# A nanobody against the helical face of a sulfurtransferase

Target, a sulfurtransferase from Gammaproteobacteria: MLAELARDEDGFLINRNQWSEGVAEAMALEDGLTLTASHWDIIYFMQAYYDEFNHQPNARLFARAIKKKLGAEKGASIYLYKLFPDGPLKYANKYAGLPIPPSCI

Starting nanobody: QVQLVESGGGLVQAGDSLRLSCAASGRHFIFYRSGWFRQAPGKERERVASIRFITDSTDYADSVKGRFTISRDNAKRTLYLQMNTLKPEDTAVYYCAALRSGGKYYWGQGTQVTVSS

The predicted pose of the binder on its target:
């Protein structure tokens, strides 16, 4: 599955058209994560955000926007880092099939 | 998988109000856009109202503007259509629909709304 996909050196999809939930799960598993319903809430949120604005938020706005739309618990740093230990903004975008956010370069 | 289930349809008189509900189940309920469509017998399915998840921006068919209101309760994972001042031409099967990123639509089974004079 992943071997057939164009990916950058950080493992981000180059062509968003190749994204699927299965690709996301495979990329996450490669990084040592099993995606739960809680992870998918954040991944789908990020896709909706990107489709609406055609860019990503910075980390502060990311957390604030999640709090506004999904509730304060889900926007809290401890909750987000529990789901994505190596960086919620970066890895939510990776598994969403979106470009690496400029603030994560 | 996500399933959408409509409820709240029925037989009402012209001028009455009715509130439709659409419950989302499954892995999660977050969609880029959600909305209501309707189909009267012998006619094509038409958009009635939609709402965007991130901005809460709404859009309505001209025939329902000022009478219908779409809303969403994220905690209850429920989409609503408040239909006021109903007319016989509003008679149709009403469908809940949701659009995920990447263009995939999910549809409910529909709920009948019948408005008599």
């Amino acid at each position: 599955m992943l071997a057939e996909l164009a990916r950058d050196e950080d493992g981000f999809l180059i062509n968003r058209n190749q994204w699927s939930e299965g690709v996301a799960e495979a990329m996450a598993l490669e990084d040592g994560l099993t995606l739960t319903a809680s992870h998918w809430d954040i991944i789908y949120f990020m896709q909706a955000y990107y489709d609406e604005f055609n860019h990503q938020p910075n980390a502060r706005l990311f957390a604030r926007a999640i709090k506004k739309k999904l509730g304060a618990e889900k926007g809290a740093s401890i909750y987000l880092y529990k789901l994505f230990p190596d960086g919620p903004l970066k890895y939510a975008n990776k598994y969403a099939g979106l470009p690496i956010p400029p603030s994560c370069i | 998988q996500v399933q959408l289930v409509e409820s709240g349809g029925g037989l009402v008189q012209a001028g009455d109000s009715l509130r439709l509900s659409c419950a989302a189940s499954g892995r999660h309920f977050i969609f880029y856009r959600s909305g209501w469509f309707r189909q009267a017998p012998g006619k094509e399915r038409e958009r009635v109202a939609s709402i965007r998840f991130i901005t809460d921006s709404t859009d309505y068919a001209d025939s329902v503007k000022g009478r219908f209101t779409i809303s969403r309760d994220n905690a209850k994972r429920t989409l609503y259509l408040q239909m006021n001042t109903l007319k016989p031409e509003d008679t149709a099967v009403y469908y809940c629909a949701a659009l995920r990123s990447g263009g995939k639509y999910y549809w409910g089974q529909g709920t009948q709304v019948t408005v008599s004079s």

The site centres on a target helix, where Tyr44, Phe45, Ala48 and Tyr49 offer a largely nonpolar surface between Asp41 and the acidic pair Asp51 and Glu52. Target Lys69 and Leu70 lie alongside. The binder approaches with its three loops, CDR1, CDR2 and CDR3.

Every structure and change in binding here is computed rather than measured. Numbering is sequential along each chain and follows no antibody scheme. All swaps are in the binder, and each variant is built on the running best and compared with it.

## CDR1 and CDR2 along the helix

Problem: Binder Ile30 touches target Asp41, Tyr44 and Leu70, while binder Ile54 touches target Phe45, Ala48, Tyr49, Glu52 and Phe53. Will predicted binding be less tight after p.Ile30Thr + p.Ile54Leu?

Solution: Yes, much less tight in the model. Thr30 only grazes target Asp41, and Leu54 trades target Glu52 and Phe53 for Lys69. Lost nonpolar contact at 30 is a plausible cause, though either swap could be responsible.

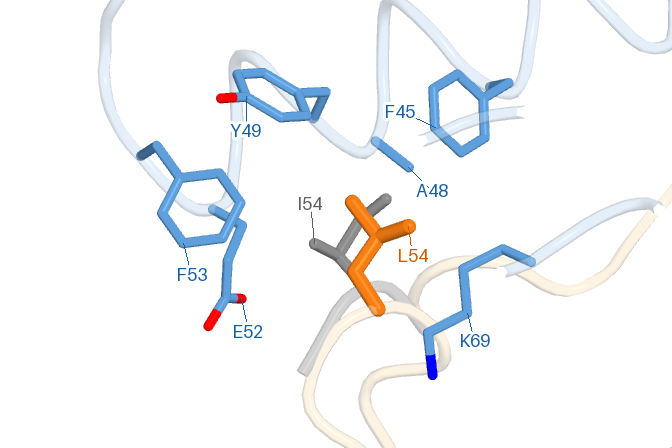
The p.Ile54Leu swap, old side chain gray and new orange, with target residues including Phe45, Tyr49 and Lys69 in blue. Throughout, dashed lines are the polar contacts of just the one model drawn; the description keeps to bonds found in a majority of the models.

Problem: In CDR1, His28 touches target Trp40 and Tyr44, Phe29 has no steady partner, and Tyr32 touches target Asp51 and Glu52. What would you anticipate from p.His28Asn + p.Phe29Leu + p.Tyr32Leu?

Solution: A predicted improvement, making this the running best. Asn28 hydrogen-bonds to target Asp41 and the Ala37 backbone, Leu32 rests against target Ala48 and Asp51, and Leu29 stays unengaged. The small amide may suit this polar spot, but its contribution is not isolated.

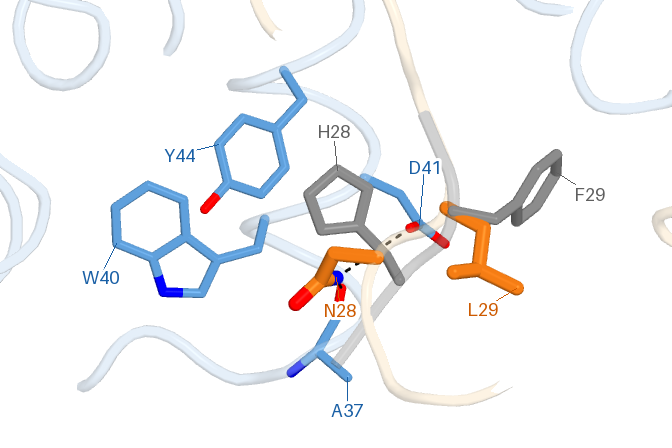
The swaps p.His28Asn + p.Phe29Leu with target Ala37, Trp40, Asp41 and Tyr44.

## CDR2 and CDR3

Problem: Ile54 occupies the patch around target Phe45. Ser101 in CDR3 touches target Gln47 and hydrogen-bonds to Asp51 and the Ala48 backbone. In which direction does p.Ile54Arg + p.Ser101Ala shift predicted affinity?

Solution: Downward; affinity likely drops steeply. The binder cannot be placed reliably, so contacts offer no explanation. A charge in a nonpolar patch and a missing hydroxyl could both be costly.

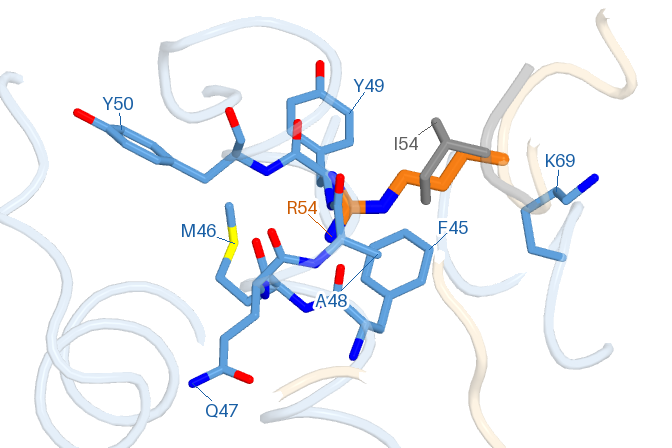
The p.Ile54Arg swap, overlaid on the earlier pose, with target Phe45, Ala48 and Tyr49.

Problem: Thr55 in CDR2 leans on target Glu52 and Phe53, and Arg100 in CDR3 on target Tyr44. Is looser binding expected after p.Thr55Phe + p.Arg100Val?

Solution: Yes, it is predicted to be far looser, and the new contacts are uncertain. Phenylalanine may crowd its neighbours, or valine may lack arginine's reach.

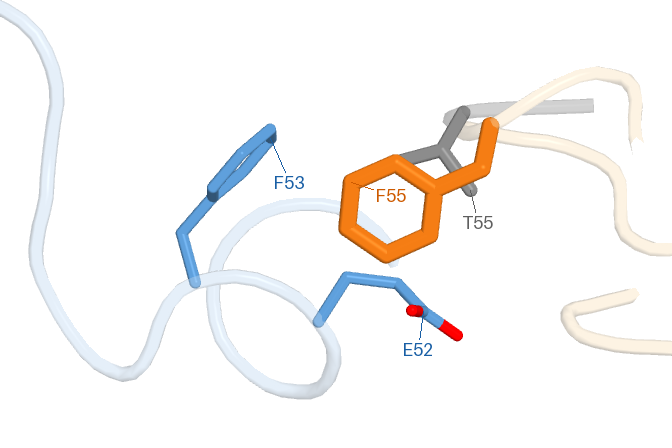
The p.Thr55Phe swap with target Glu52 and Phe53.

Problem: Ile54 still covers the target's Phe45 patch, and Ser101 still bonds to target Asp51 and Ala48. If you tried p.Ile54Val + p.Ser101Asp, what would you expect?

Solution: An improvement in computed binding, and both swaps carry forward. Val54 keeps target Phe45, Ala48 and Tyr49. Asp101 forms a salt bridge with target Arg16, while binder Arg33 and Arg52 now pair with target Asp51. Better charge matching probably helps.

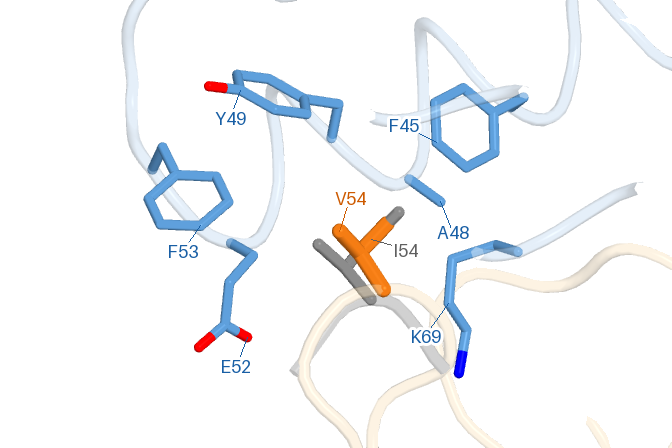
The p.Ile54Val swap with target Phe45, Ala48 and Tyr49.

Problem: Phe53 in CDR2 touches target Phe45 and Leu70 and bonds through its backbone to Lys69. Arg100 hydrogen-bonds to target Tyr44, and Asp101 pairs with target Arg16. Which way does p.Phe53Met + p.Arg100Ser + p.Asp101Glu move predicted affinity?

Solution: Sharply downward, by prediction. No dependable arrangement emerges to explain it, though losing the aromatic ring or changing the reach of the CDR3 side chains could matter.

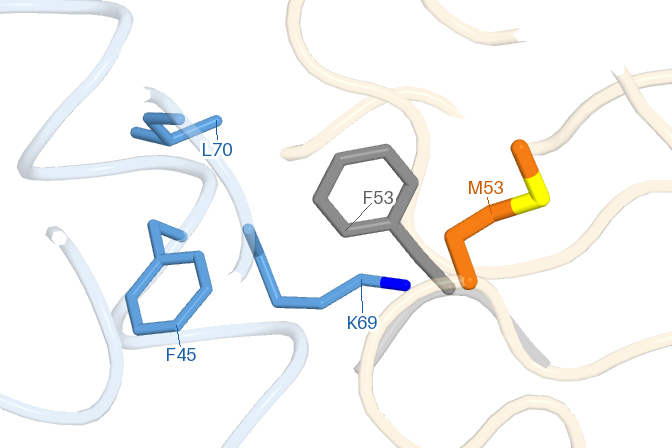
The p.Phe53Met swap, overlaid on the earlier pose, with target Phe45, Lys69 and Leu70.

## Between target Asp41 and Glu52

Problem: Asn28 bonds to target Ala37 and Asp41, and Arg52 in CDR2 bridges target Asp51 and Glu52. Will modelled binding be less tight after p.Asn28Asp + p.Arg52Gly?

Solution: Yes, it is predicted to weaken. Asp28 puts negative charge beside target Asp41, and Gly52 only brushes target Glu52. Repulsion and lost salt bridges seem to outweigh new CDR2 hydrogen bonds to that glutamate.

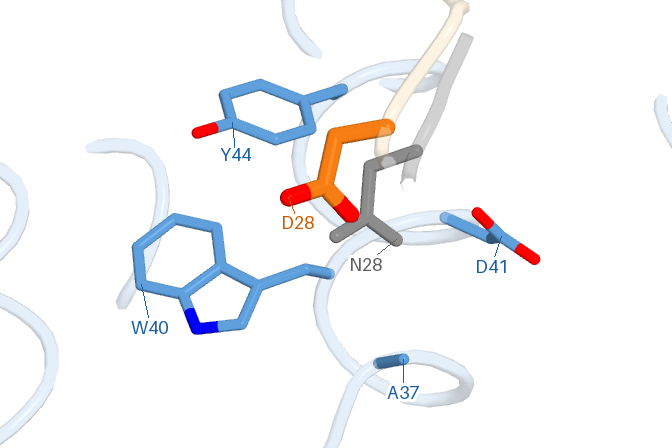
The p.Asn28Asp swap with target Ala37, Trp40, Asp41 and Tyr44.

Problem: Ile30 sits among target Asp41, Tyr44, Phe45 and Leu70, Arg52 holds the acidic pair, and Val54 meets target Phe45, Ala48 and Tyr49. What do you anticipate from p.Ile30Leu + p.Arg52Leu + p.Val54Arg?

Solution: A large predicted decline, with no trustworthy placement to inspect. Moving positive charge from the acids to a nonpolar patch probably suits neither spot.

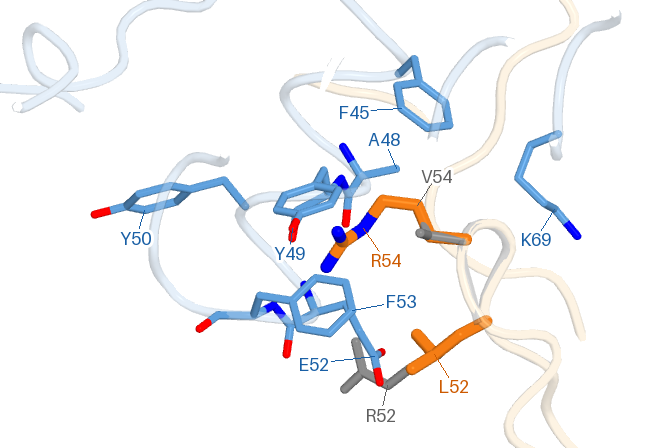
The swaps p.Arg52Leu + p.Val54Arg, overlaid on the earlier pose, with target Phe45, Tyr49 and Glu52.

Problem: Ile30 and Arg52 have those same partners, and Arg100 bonds to target Tyr44. Where does p.Ile30Tyr + p.Arg52Tyr + p.Arg100Val send predicted affinity?

Solution: Downward; a large drop is expected. Tyr30 hydrogen-bonds to target Asp41 but gives up Phe45 and Leu70. Tyr52 touches target Glu52 without a salt bridge, and Val100 has no steady partner. New hydrogen bonding apparently cannot repay these losses.

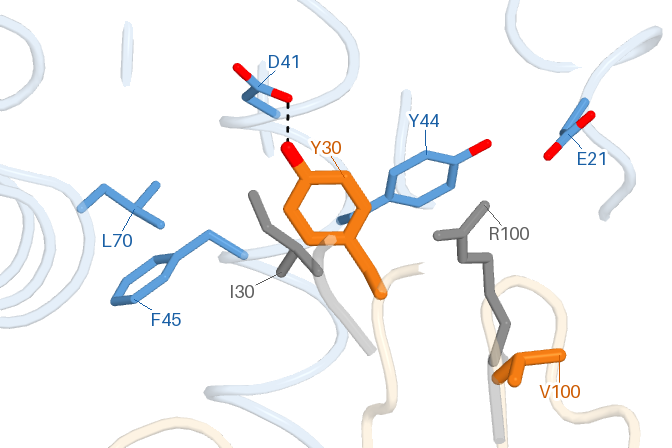
The swaps p.Ile30Tyr + p.Arg100Val with target Asp41, Tyr44, Phe45 and Leu70.

Problem: Leu32 touches target Gln47, Ala48 and Asp51. Its CDR1 neighbour Arg33 pairs with target Asp51, and Asp101 with target Arg16. Is weaker binding expected after p.Leu32Ala + p.Arg33Lys + p.Asp101Ser?

Solution: Yes, the prediction is weaker. Ala32 keeps only target Ala48, Lys33 disengages, and Ser101 hydrogen-bonds to target Asp51. The loss of salt bridges to target Arg16 and Asp51 is a likely reason.

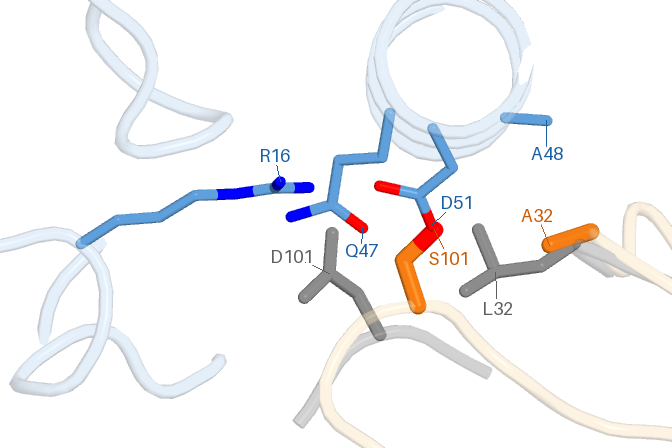
The swaps p.Leu32Ala + p.Asp101Ser with target Arg16, Gln47, Ala48 and Asp51.

Problem: Asn28 bonds to target Ala37 and Asp41, while Leu32 lies against target Gln47, Ala48 and Asp51. If you tried p.Asn28Pro + p.Leu32His, what would follow?

Solution: A steep decline in modelled binding. Pro28 retains only target Tyr44, and His32 only target Asp51, which loses its bridge to binder Arg33. Proline's inability to donate hydrogen bonds may contribute.

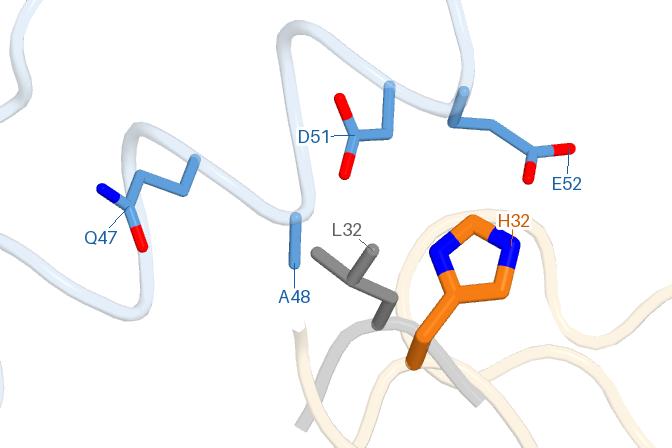
The p.Leu32His swap with target Gln47, Ala48, Asp51 and Glu52.

Problem: Ile30 fills the niche formed by target Asp41, Tyr44, Phe45 and Leu70, and Arg33 pairs with target Asp51. Can you predict how p.Ile30Val + p.Arg33Asn shifts affinity?

Solution: Downward; affinity likely falls a long way. The binder shifts, Val30 loses steady contact, and Asn28 loses its hydrogen bonds. Asn33 bonds to target Asp51 and the Ala48 backbone, which presumably does not compensate.

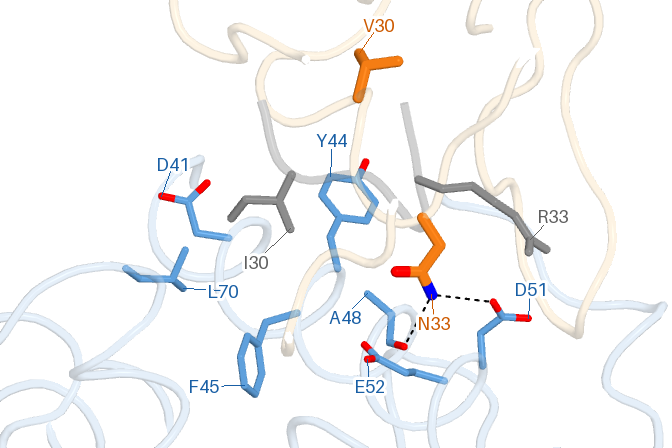
The swaps p.Ile30Val + p.Arg33Asn with target Tyr44, Ala48, Asp51 and Leu70.

Problem: Phe31 in CDR1 scarcely reaches target Ala48. Thr55 hydrogen-bonds to target Glu52 and touches target Phe53. Will predicted binding be less tight after p.Phe31Ile + p.Thr55Ser?

Solution: No, it is computed to be tighter, and this becomes the running best. The binder shifts, placing Ile31 against target Asp41, Tyr44, Phe45 and Leu70, formerly Ile30's partners. Ser55 hydrogen-bonds to target Glu52. Asn28 loses its bonds, but binder Arg27 gains target Glu21, Trp40 and a salt bridge to Glu25. The loop may simply fit better this way, although neither swap is tested alone.

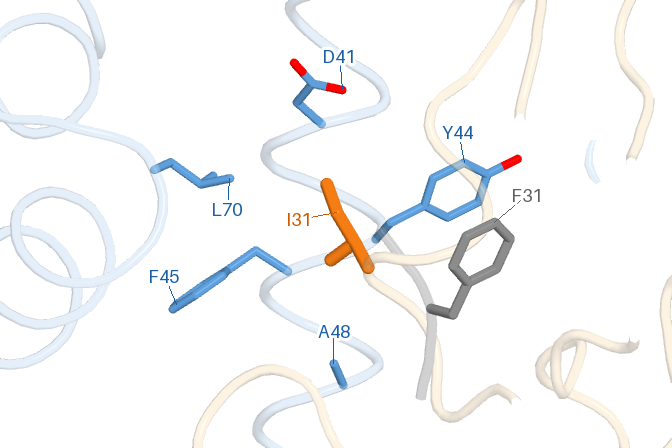
The p.Phe31Ile swap with target Asp41, Tyr44, Phe45, Ala48 and Leu70.

## Around target Tyr44 and Glu21

Problem: In CDR1, Gly26 skims target Ala37, and Leu29 now rests on target Tyr44. What would you anticipate from p.Gly26His + p.Leu29Ile?

Solution: A predicted decline. His26 finds no steady partner and Ile29 keeps target Tyr44, so local contacts explain little. Farther away, binder Arg100 loses a salt bridge to target Glu21, and Arg52 a bond to the backbone of target Asp51.

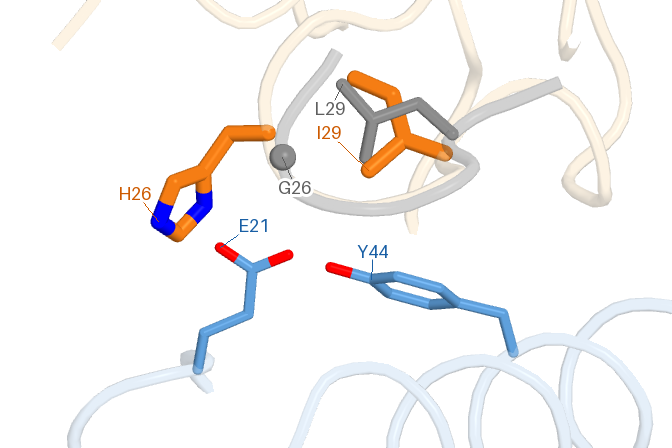
The swaps p.Gly26His + p.Leu29Ile with target Glu21 and Tyr44.

Problem: Ser55 bonds to target Glu52, while Arg100 lies on target Trp19 and pairs with Glu21. In which direction does p.Ser55Asn + p.Arg100Ile move predicted affinity?

Solution: Downward; the computed loss is large. The binder's position is unresolved, but isoleucine cannot form arginine's salt bridge, which may be part of the cost.

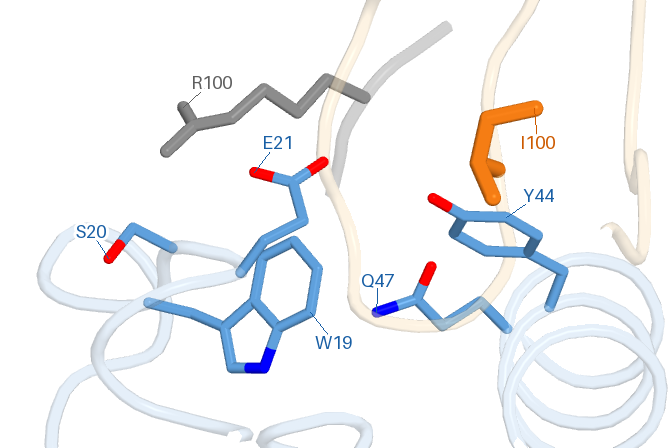
The p.Arg100Ile swap, overlaid on the earlier pose, with target Trp19, Glu21 and Tyr44.

Problem: In CDR3, Gly102 lightly touches target Arg16 and Asn17, and Tyr106 hydrogen-bonds to target Glu21. Is the target expected to be held less tightly after p.Gly102Trp + p.Tyr106Arg?

Solution: Yes, far less tightly in the model. Trp102 makes broad contact, including target Arg16, Trp19 and Leu98, but Arg106 disengages and several CDR1 contacts vanish. The added bulk may disturb the fit, or the lost tyrosine may matter more.

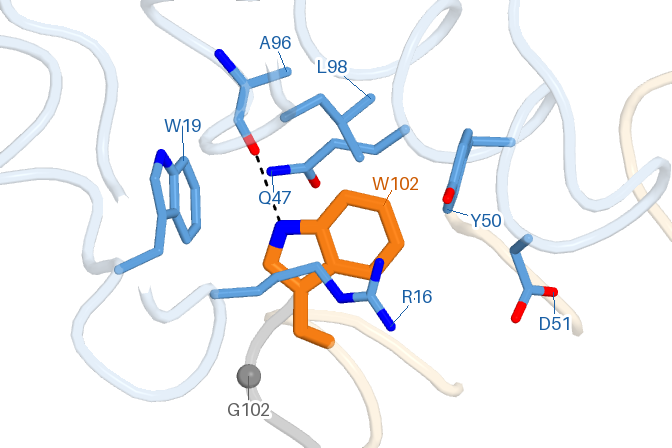
The p.Gly102Trp swap with target Arg16, Trp19, Gln47 and Leu98.

## The whole interface

The overall best carries p.His28Asn + p.Phe29Leu + p.Phe31Ile + p.Tyr32Leu + p.Ile54Val + p.Thr55Ser + p.Ser101Asp. It is predicted to bind far better than the start, with a confidently modelled interface.

Its sequence: QVQLVESGGGLVQAGDSLRLSCAASGRNLIILRSGWFRQAPGKERERVASIRFVSDSTDYADSVKGRFTISRDNAKRTLYLQMNTLKPEDTAVYYCAALRDGGKYYWGQGTQVTVSS

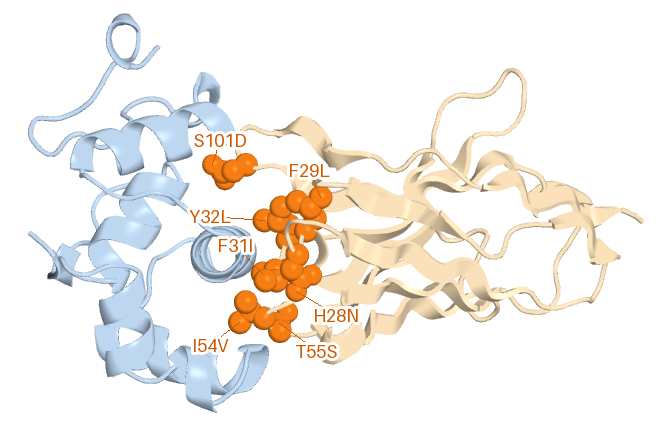
The final complex, target pale blue and binder pale orange, with side chains that differ from the start as orange spheres.

The predictions favor a nonpolar centre: a CDR1 isoleucine, here at 31, against target Tyr44, Phe45 and Leu70, with binder Phe53 and a compact Val54 also covering target Phe45. Binder Leu29 and Leu32 add contact with target Tyr44.

Around that centre they favor matched charges: binder Arg27 with target Glu25, Arg33 and Arg52 with target Asp51, Arg100 with target Glu21, Asp56 with target Lys69, and Asp101 with target Arg16. Binder Ser55 and Tyr106 offer hydrogen bonds to the target's acids.

They disfavor variants with arginine at binder position 54, an acid at 28, great bulk at 102, or arginine removed from 33, 52 or 100. Because the swaps always come in groups, each of these preferences remains an inference.